A binder for this site on the DUF493 domain-containing protein from a Flavobacteriaceae bacterium faces a mixed chemical problem. Aromatic and aliphatic side chains from the target's helices, strands and C-terminal tail lie close to several lysines and to exposed backbone. Covering the nonpolar groups can favor association, but any charge or backbone amide that loses its water in the process needs a new partner.

Target sequence: MSNNTADEFYEKLKKQLDELNVWPSIYPFKFILPNDVEKHEQLKNCFHDLDAKIAVKTSKTKKYFSFTILVEMPNADAIIDKYKEVTKIDGIISL

The starting binder is a 118-residue nanobody (VHH): QVQLVQSGGGLVQAGGSLRLSCAASVRISSIAAIGWYRQAPGKQRELVADINSFGRENYADSGKGRFTISRDNAKNTVYLQMNRLKPEDTAVYYCHAVYDEGSVSEAWGQGTQVTVSS

Predicted starting complex, target first:
Amino acid sequence: MSNNTADEFYEKLKKQLDELNVWPSIYPFKFILPNDVEKHEQLKNCFHDLDAKIAVKTSKTKKYFSFTILVEMPNADAIIDKYKEVTKIDGIISL
Amino acid sequence: QVQLVQSGGGLVQAGGSLRLSCAASVRISSIAAIGWYRQAPGKQRELVADINSFGRENYADSGKGRFTISRDNAKNTVYLQMNRLKPEDTAVYYCHAVYDEGSVSEAWGQGTQVTVSS
């Protein structure tokens, strides 16, 4: 059973992104991380070289932090590459 | 608030299989991550497996290769198929969801006992 493999998922995402957008476009990445400063810095570093605007919200219990990262992306492949990069951060949830 | 209703579980002999189910009160695709934790007597609650809104599956080492998480979006249900069960898998299993409704929240199912006899 090959459903939900990363490659199949990203191929579907690419098609959806290309159907709904004209490039370049501002893309709103959204991630959830636990309350761990090192992981928060890892996430920010993934966007270091981009002119990104980052907004952070905490959960009521402060157990989780939600990151909204607005950045101009040149195409769908760049977006997917960024997801693949950030997914290496242990415990990250991509929205 | 998201509600999680669990079913499945029970007593099984070592080497056997069980499937746990967790039905959500909202669409599974709108939940950031949903999956299973377990807690054995005297131990801390630990992750078993989860699946995110993208459909990416994540497994703890203890069940890797024996356990499979899946979802059925039409039924708003996530499943944990547990094969080749060992006495060490004996625990209360809890469904867990992380979701965003303006702020990040979490929900827990009621728990179900899994007992694996040797």

Each effect reported here rests on a computed assessment of a predicted structure, and nothing is measured. Residues are numbered sequentially along each chain, without an antibody numbering scheme.

In the starting model, A32 and A33 of the binder's CDR1 rest on target L95 and I93, respectively. In CDR2, F54 lies against target F9, Y83, S94 and L95, while S53 hydrogen-bonds to the backbone of target S94 and R56 to target T87. In CDR3, V98 and V104 cover target I32 and Y64, and D100 and E106 form salt bridges with target K30 and K63, respectively. Each step is built on and compared with the reference, meaning the best design so far, which is initially this one.

With A33->D + V98->T + D100->Y, the binder is predicted to bind less tightly. The variant has no reliable pose, so only the old contacts can guide an explanation. In CDR1, a charge replaces the methyl group resting on target I93. In CDR3, a hydroxyl enters the contact with target I32, Y64 and I93, and the carboxylate paired with target K30 disappears. Any of these could be costly, and none is carried forward.

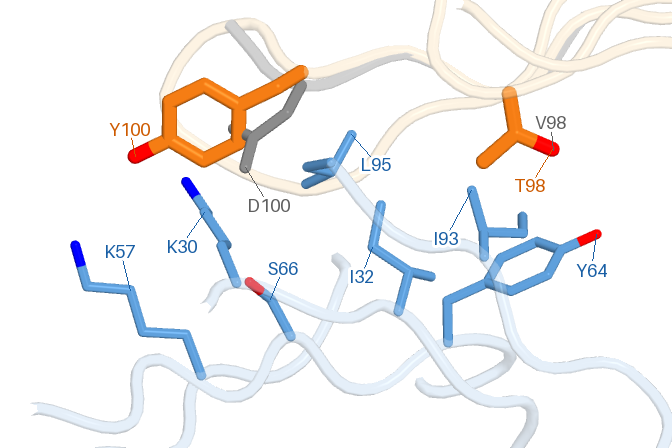
D100->Y and V98->T laid onto the reference pose near target K30, I32, Y64 and I93, with old side chains gray, new ones orange and target residues blue. Each close-up shows one of several predicted models, with close polar atoms joined by dashes; the discussion ignores those that don't recur across predictions.

For S105->G in CDR3, the predicted effect on binding is favorable. The serine has no stable target contact, and the glycine only grazes target S59. The gains are nearby: binder D100 now packs against target K30 and adds a salt bridge to K57, while binder V104 reaches target T58. Glycine allows backbone angles that other residues resist, which may let the loop settle against the target strands. This variant becomes the reference.

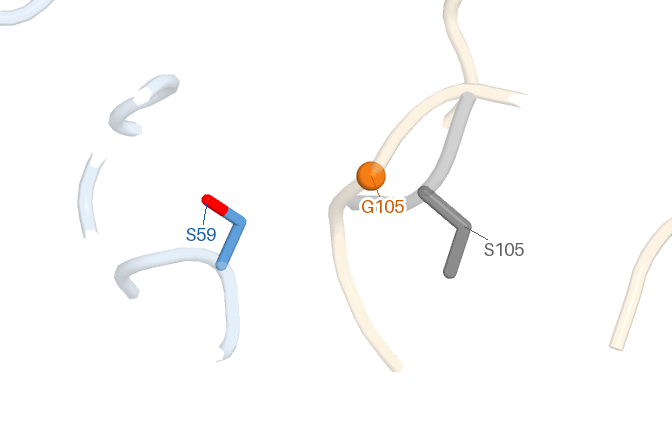
S105->G beside target S59.

The next substitution is S103->D, and the binder's modelled hold is neither clearly tighter nor looser. Neither side chain at this CDR3 position engages the target consistently. The backbone of binder G102 gains a hydrogen bond to target K57, without an evident net benefit, and the reference stays as it is.

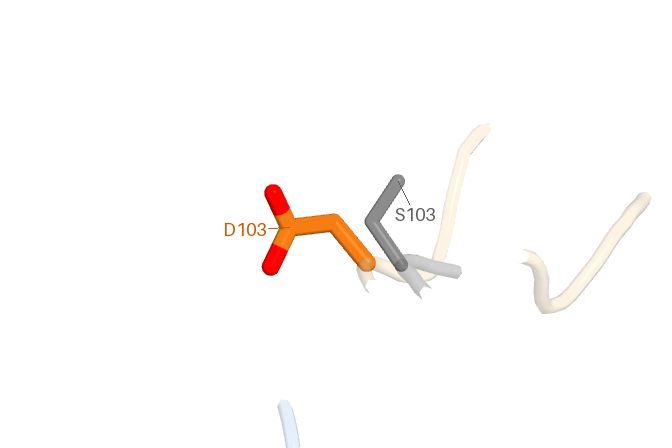
S103->D, with no target residue close enough to be drawn.

When introduced into CDR3, D100->F is predicted to impair binding severely. The aspartate forms salt bridges with target K30 and K57 and a hydrogen bond with S66, none of which a phenyl ring can make. The variant cannot be placed on the target with confidence. As a lone substitution, it gives direct support to the idea that this lysine-rich spot needs a small acidic partner. Binder D100 is retained.

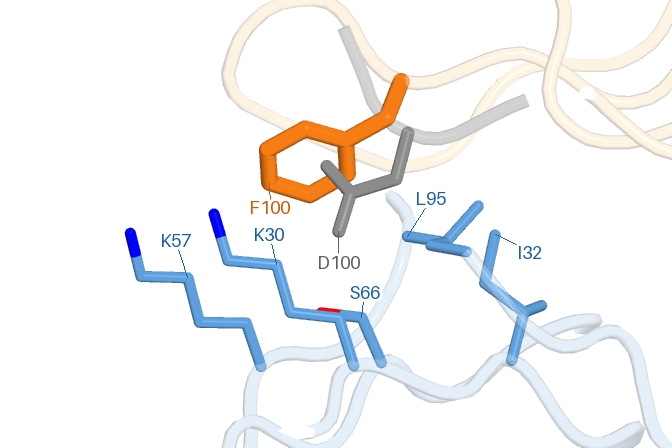
D100->F among target K30, I32, K57, S66 and L95.

Introducing F54->V + G105->E lowers the predicted affinity sharply. No dependable pose remains. Valine may be too short to replace the CDR2 ring against target Y83, S94 and L95, while glutamate removes the CDR3 glycine beside target S59, along with its backbone freedom. The two effects cannot be separated, and both substitutions are dropped.

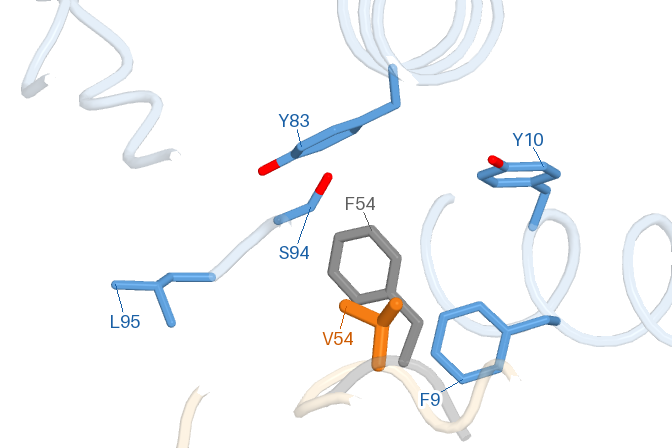
F54->V near target F9, Y10, Y83, S94 and L95.

With S53->A + F54->I + R56->K, all in CDR2, the modelled binder holds the target more tightly. A53 gives up the serine's hydrogen bond to the backbone of target S94 and rests on L95 instead. I54 keeps the ring's contacts with target Y83, S94 and L95 and adds F9. K56 also packs on target F9, whereas the arginine in the reference only brushes N4, A6, F9 and T87. Better nonpolar coverage plausibly outweighs the loss of packing between binder D100 and target K30, and between binder V104 and target I32. No single substitution can be credited, and all three enter the reference.

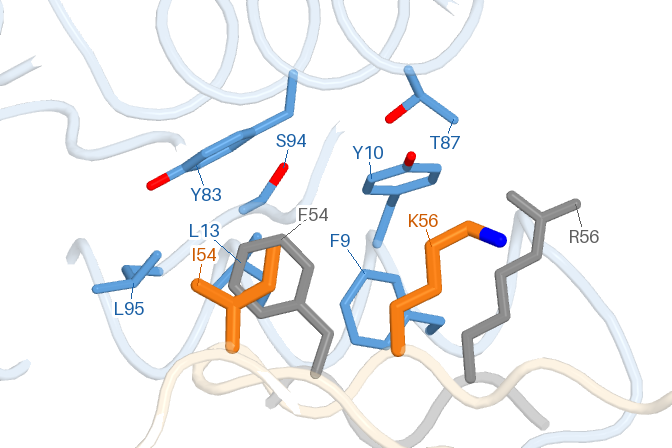
F54->I and R56->K near target F9, Y83, T87, S94 and L95.

For A32->D + Y99->V, the computed effect on binding is strongly unfavorable. The CDR1 alanine sits on target L95, where a carboxylate would face a hydrocarbon side chain close to the target's negatively charged C-terminus. The CDR3 tyrosine only skims target I32, though it might help shape its own loop. Without a credible pose, either explanation remains possible, and the pair is discarded.

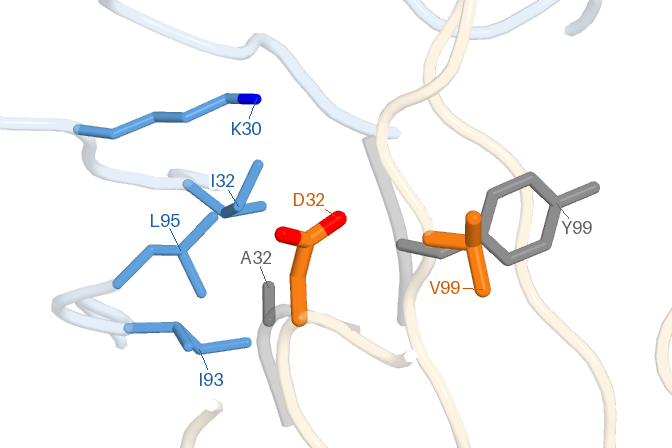
A32->D and Y99->V near target K30, I32, I93 and L95.

V104->M in CDR3 gives a looser predicted hold on the target. The valine lies against target K57, T58, S59 and Y64. Methionine loses K57 but extends to I32, F65 and S66, so broader contact does not mean a better design here. Its long, flexible chain may cost more to immobilize or may displace the loop, although the contacts do not settle this. The reference keeps valine.

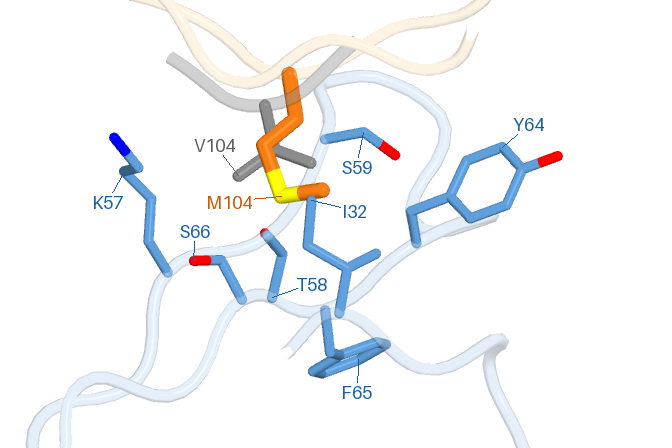
V104->M against target I32, K57, T58, S59, Y64, F65 and S66.

When introduced into CDR2, K56->L has essentially no effect on predicted binding. Both side chains pack on target F9. This suggests that the lysine contributes through its hydrocarbon stem at this stage and that its charge matters little. The lysine stays.

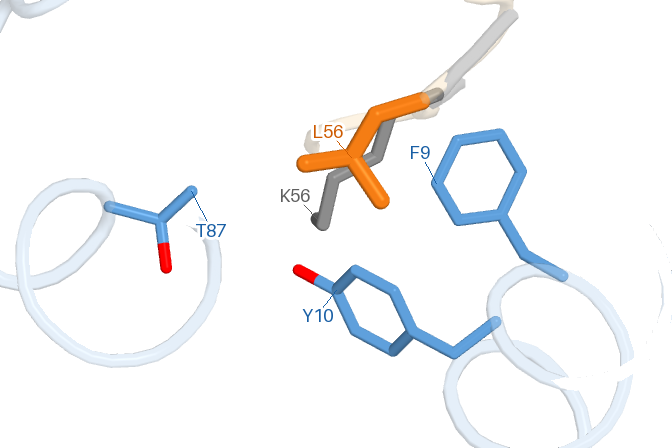
K56->L near target F9, Y10 and T87.

Introducing N52->K + Y99->F + V104->A greatly lowers the expected affinity. The complex is too uncertain for new contacts to be read. Lysine puts a long cation in CDR2, where asparagine lightly touches target I93 and S94. In CDR3, phenylalanine removes a hydroxyl from a residue at the fringe of target I32, and alanine trims the side chain covering target K57, T58, S59 and Y64. Crowding at the tail and lost packing are both plausible causes, and the reference is unchanged.

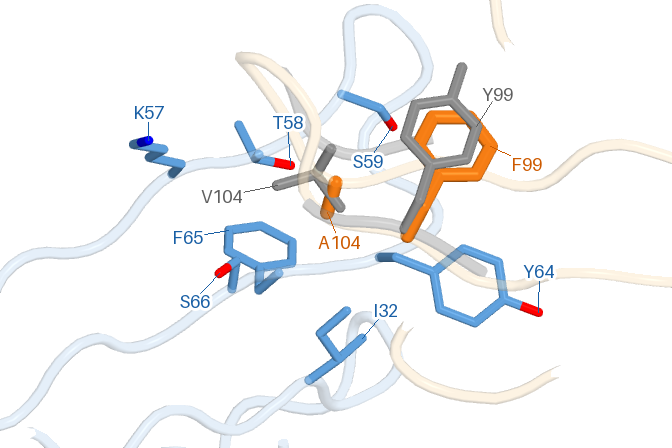
V104->A and Y99->F near target I32, K57, T58, S59 and Y64.

With D100->Y + G102->P + V104->T, all in CDR3, the binder is predicted to bind far less tightly. Again there is no trustworthy pose. Tyrosine removes the charge paired with target K30 and K57, proline restricts the backbone next to target K57, and threonine makes the valine's packing surface more polar. The result agrees with that for D100->F, but it cannot be assigned to the aspartate alone. None of these is kept.

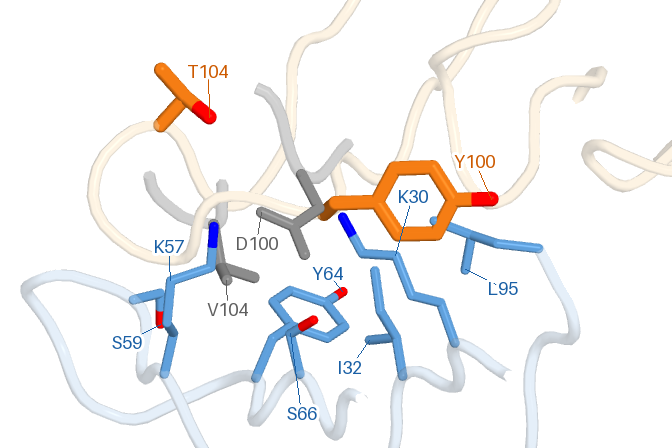
D100->Y and V104->T laid onto the reference pose near target K30, K57, S59, Y64 and S66.

For N52->R in CDR2, the modelled effect on binding is unfavorable. Where asparagine makes only glancing contact with target I93 and S94, arginine packs on I93 and hydrogen-bonds to the backbone of I92. However, binder I54 loses its contact with target Y83. The long side chain may gain its own interactions at the expense of the loop's fit, and it is not adopted.

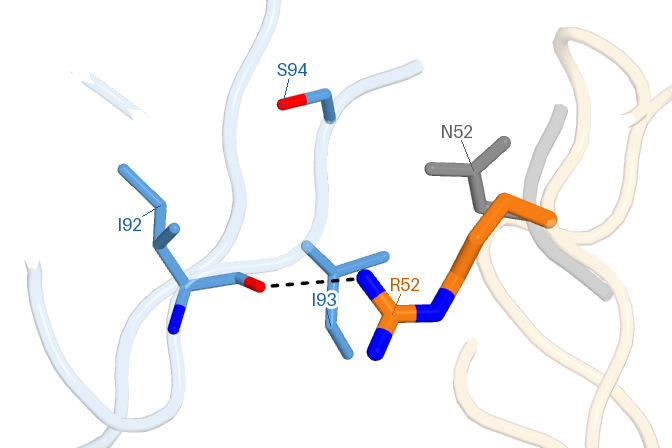
N52->R beside target I92, I93 and S94.

Next comes N52->D + E57->L + S103->D, and the predicted hold is much tighter. In CDR2, D52 packs on target I93 and S94 and hydrogen-bonds to the S94 backbone, as suits a short acceptor facing an exposed amide. Binder A53 gains a backbone-to-backbone hydrogen bond with the same residue. Binder I54 reaches target Y10 and binder D100 regains its packing on target K30, though binder K56 leaves target F9.

Positions 57 in CDR2 and 103 in CDR3 have no persistent target contact before or after, and S103->D alone was neutral in an earlier reference. D52 therefore offers the most visible explanation, but an indirect contribution from either of the others remains possible. All three are carried forward.

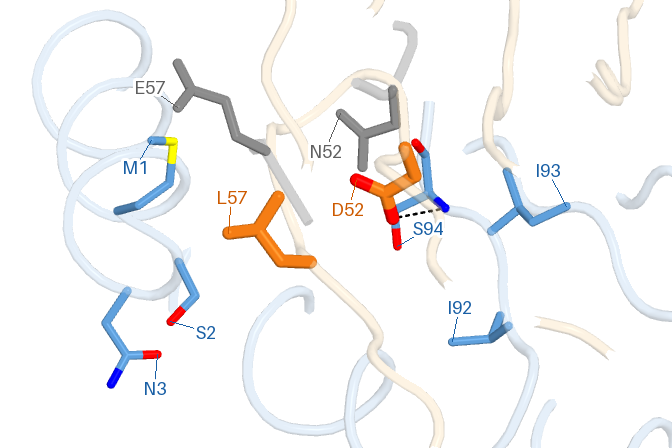
N52->D and E57->L near target M1, S2, N3, I92, I93 and S94.

When introduced into this reference, L57->G is expected to impair binding severely. Neither residue has a stable target contact, and the one recognizable loss is between binder I54 and target L95. That does little to explain the size of the effect. Glycine may leave CDR2 too flexible to present its contact residues well, and the leucine is retained.

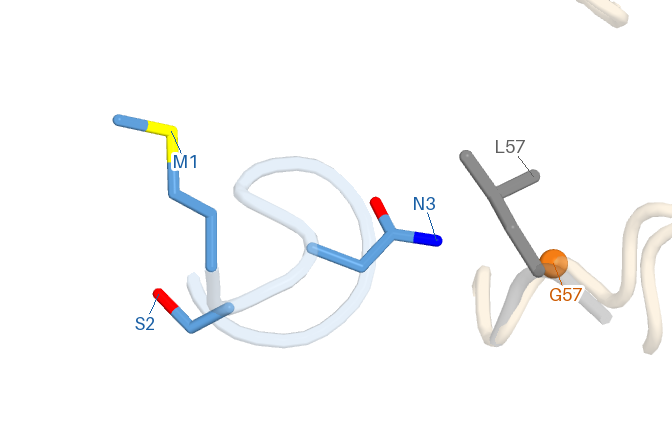
L57->G near target M1, S2 and N3.

Introducing A33->S + N58->R raises the predicted affinity. In CDR1, serine is small enough to pack on target I93 as alanine does. In CDR2, arginine just reaches target G91, where asparagine has no regular contact. These modest differences neither explain the gain nor show which substitution supplies it. Both join the reference.

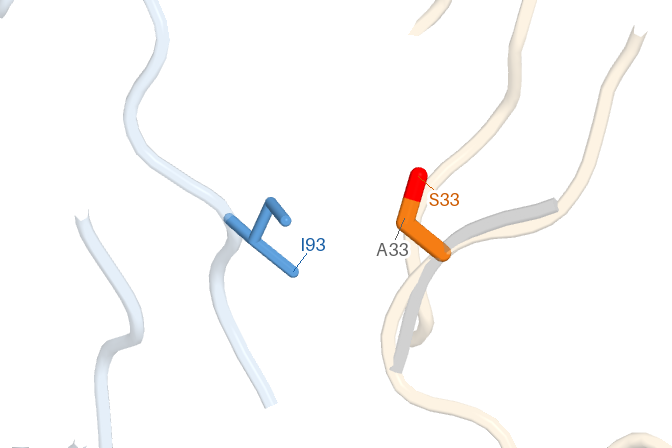
A33->S against target I93.

With S33->Y + I54->E + V104->S, the binder is predicted to bind much less tightly. No convincing pose is found. Tyrosine adds considerable bulk to CDR1 beside target I93. Glutamate puts a CDR2 charge into the largely nonpolar patch of target F9, Y10, Y83 and L95. Serine shrinks the CDR3 contact with target K57, S59, Y64 and S66. Each is a plausible mismatch, and the set is rejected.

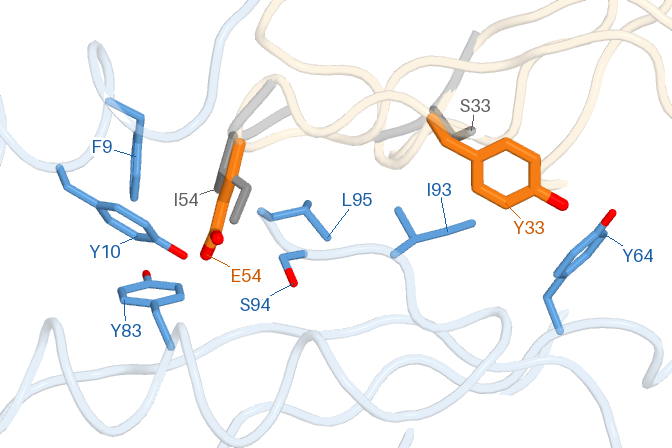
I54->E and S33->Y laid onto the reference pose near target F9, Y10, Y83, I93 and L95.

For E101->D in CDR3, the computed effect on binding is essentially null. The substitution preserves the charge and shortens a side chain that has no lasting target contact in either form, so little change is to be expected. The reference keeps glutamate.

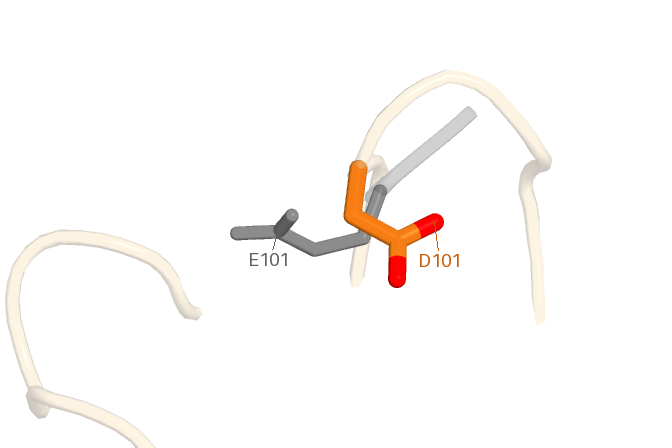
E101->D, with no target residue near enough to be shown.

I31->L in CDR1 gives a tighter modelled hold on the target. Neither isomer contacts the target steadily. Elsewhere, binder I54 gains a backbone-to-backbone hydrogen bond with target S94, binder D100 packs on target I32, and binder V104 exchanges target Y64 for T58. Moving the side-chain branch probably alters packing within the nanobody and so adjusts the neighboring loops. This variant becomes the reference.

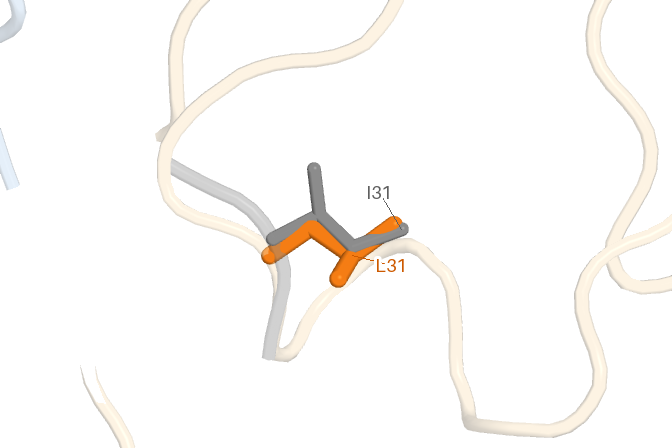
I31->L, with no target residue within drawing range.

When introduced into CDR2, G55->A is predicted to impair binding. The glycine brushes target N4, T5 and A6, and the added methyl group packs on T5. However, binder I54 loses its backbone hydrogen bond with target S94, and binder V104 trades target K57 for I32. The turn may need glycine's backbone angles or its small size to stay aligned with the target's tail, so G55 remains.

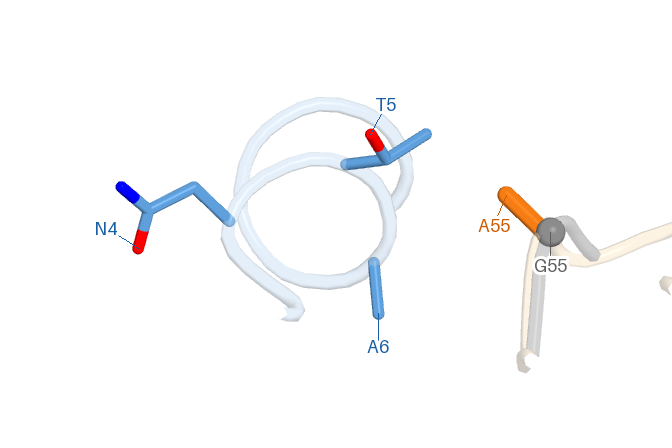
G55->A beside target N4, T5 and A6.

The best design overall is the reference reached with I31->L. It carries I31->L + A33->S + N52->D + S53->A + F54->I + R56->K + E57->L + N58->R + S103->D + S105->G. Its interface is modelled with confidence, and its predicted binding is far better than that of the starting nanobody.

Final sequence: QVQLVQSGGGLVQAGGSLRLSCAASVRISSLASIGWYRQAPGKQRELVADIDAIGKLRYADSGKGRFTISRDNAKNTVYLQMNRLKPEDTAVYYCHAVYDEGDVGEAWGQGTQVTVSS

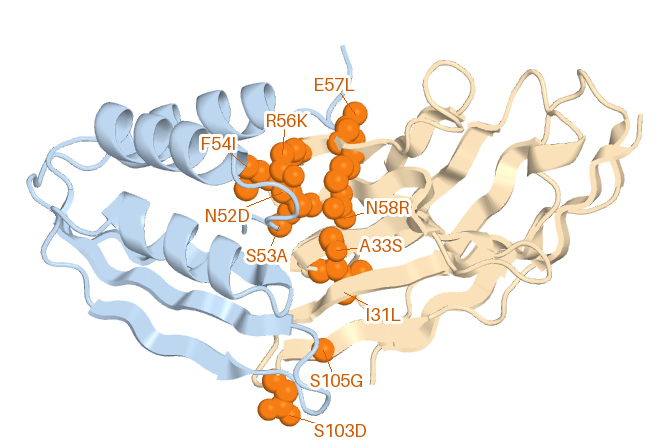
The whole final complex, with the target pale blue, the binder pale orange and the side chains that differ from the start shown as orange spheres.

The predictions favor a binder that fits closely along the target's C-terminal tail while supplying acidic partners to its lysines. At the tail, small residues at binder positions 32, 33 and 53 cover target I93 and L95, and D52 and the backbones of A53 and I54 hydrogen-bond with target S94. Position 54 suits a substantial hydrophobic side chain, here isoleucine, against target F9, Y10, Y83 and L95. Position 56 is more tolerant, and its lysine ends up against target T87 and the I92 backbone. Binder L57 and framework R71 meet target N4 in the final model.

On the strands, the clearest preference is for aspartate at binder position 100, facing target K30, K57 and S66. Binder E106 pairs with target K63, although that position is never varied. Compact nonpolar side chains suit position 98, over target I32, Y64 and I93, and position 104, along target K57 to S59. Loop shape also appears to matter, with glycine favored at binder positions 55 and 105 and leucine at 31 and 57.

The predictions argue against an aromatic residue at binder position 100, arginine at 52, methionine at 104, alanine at 55 and glycine at 57. Charges on the nonpolar contacts at 32, 33 and 54 also look risky, though that evidence comes only from combined substitutions. An added contact is best judged by what happens to the rest of the interface, since several variants gain one locally and still have weaker predicted binding.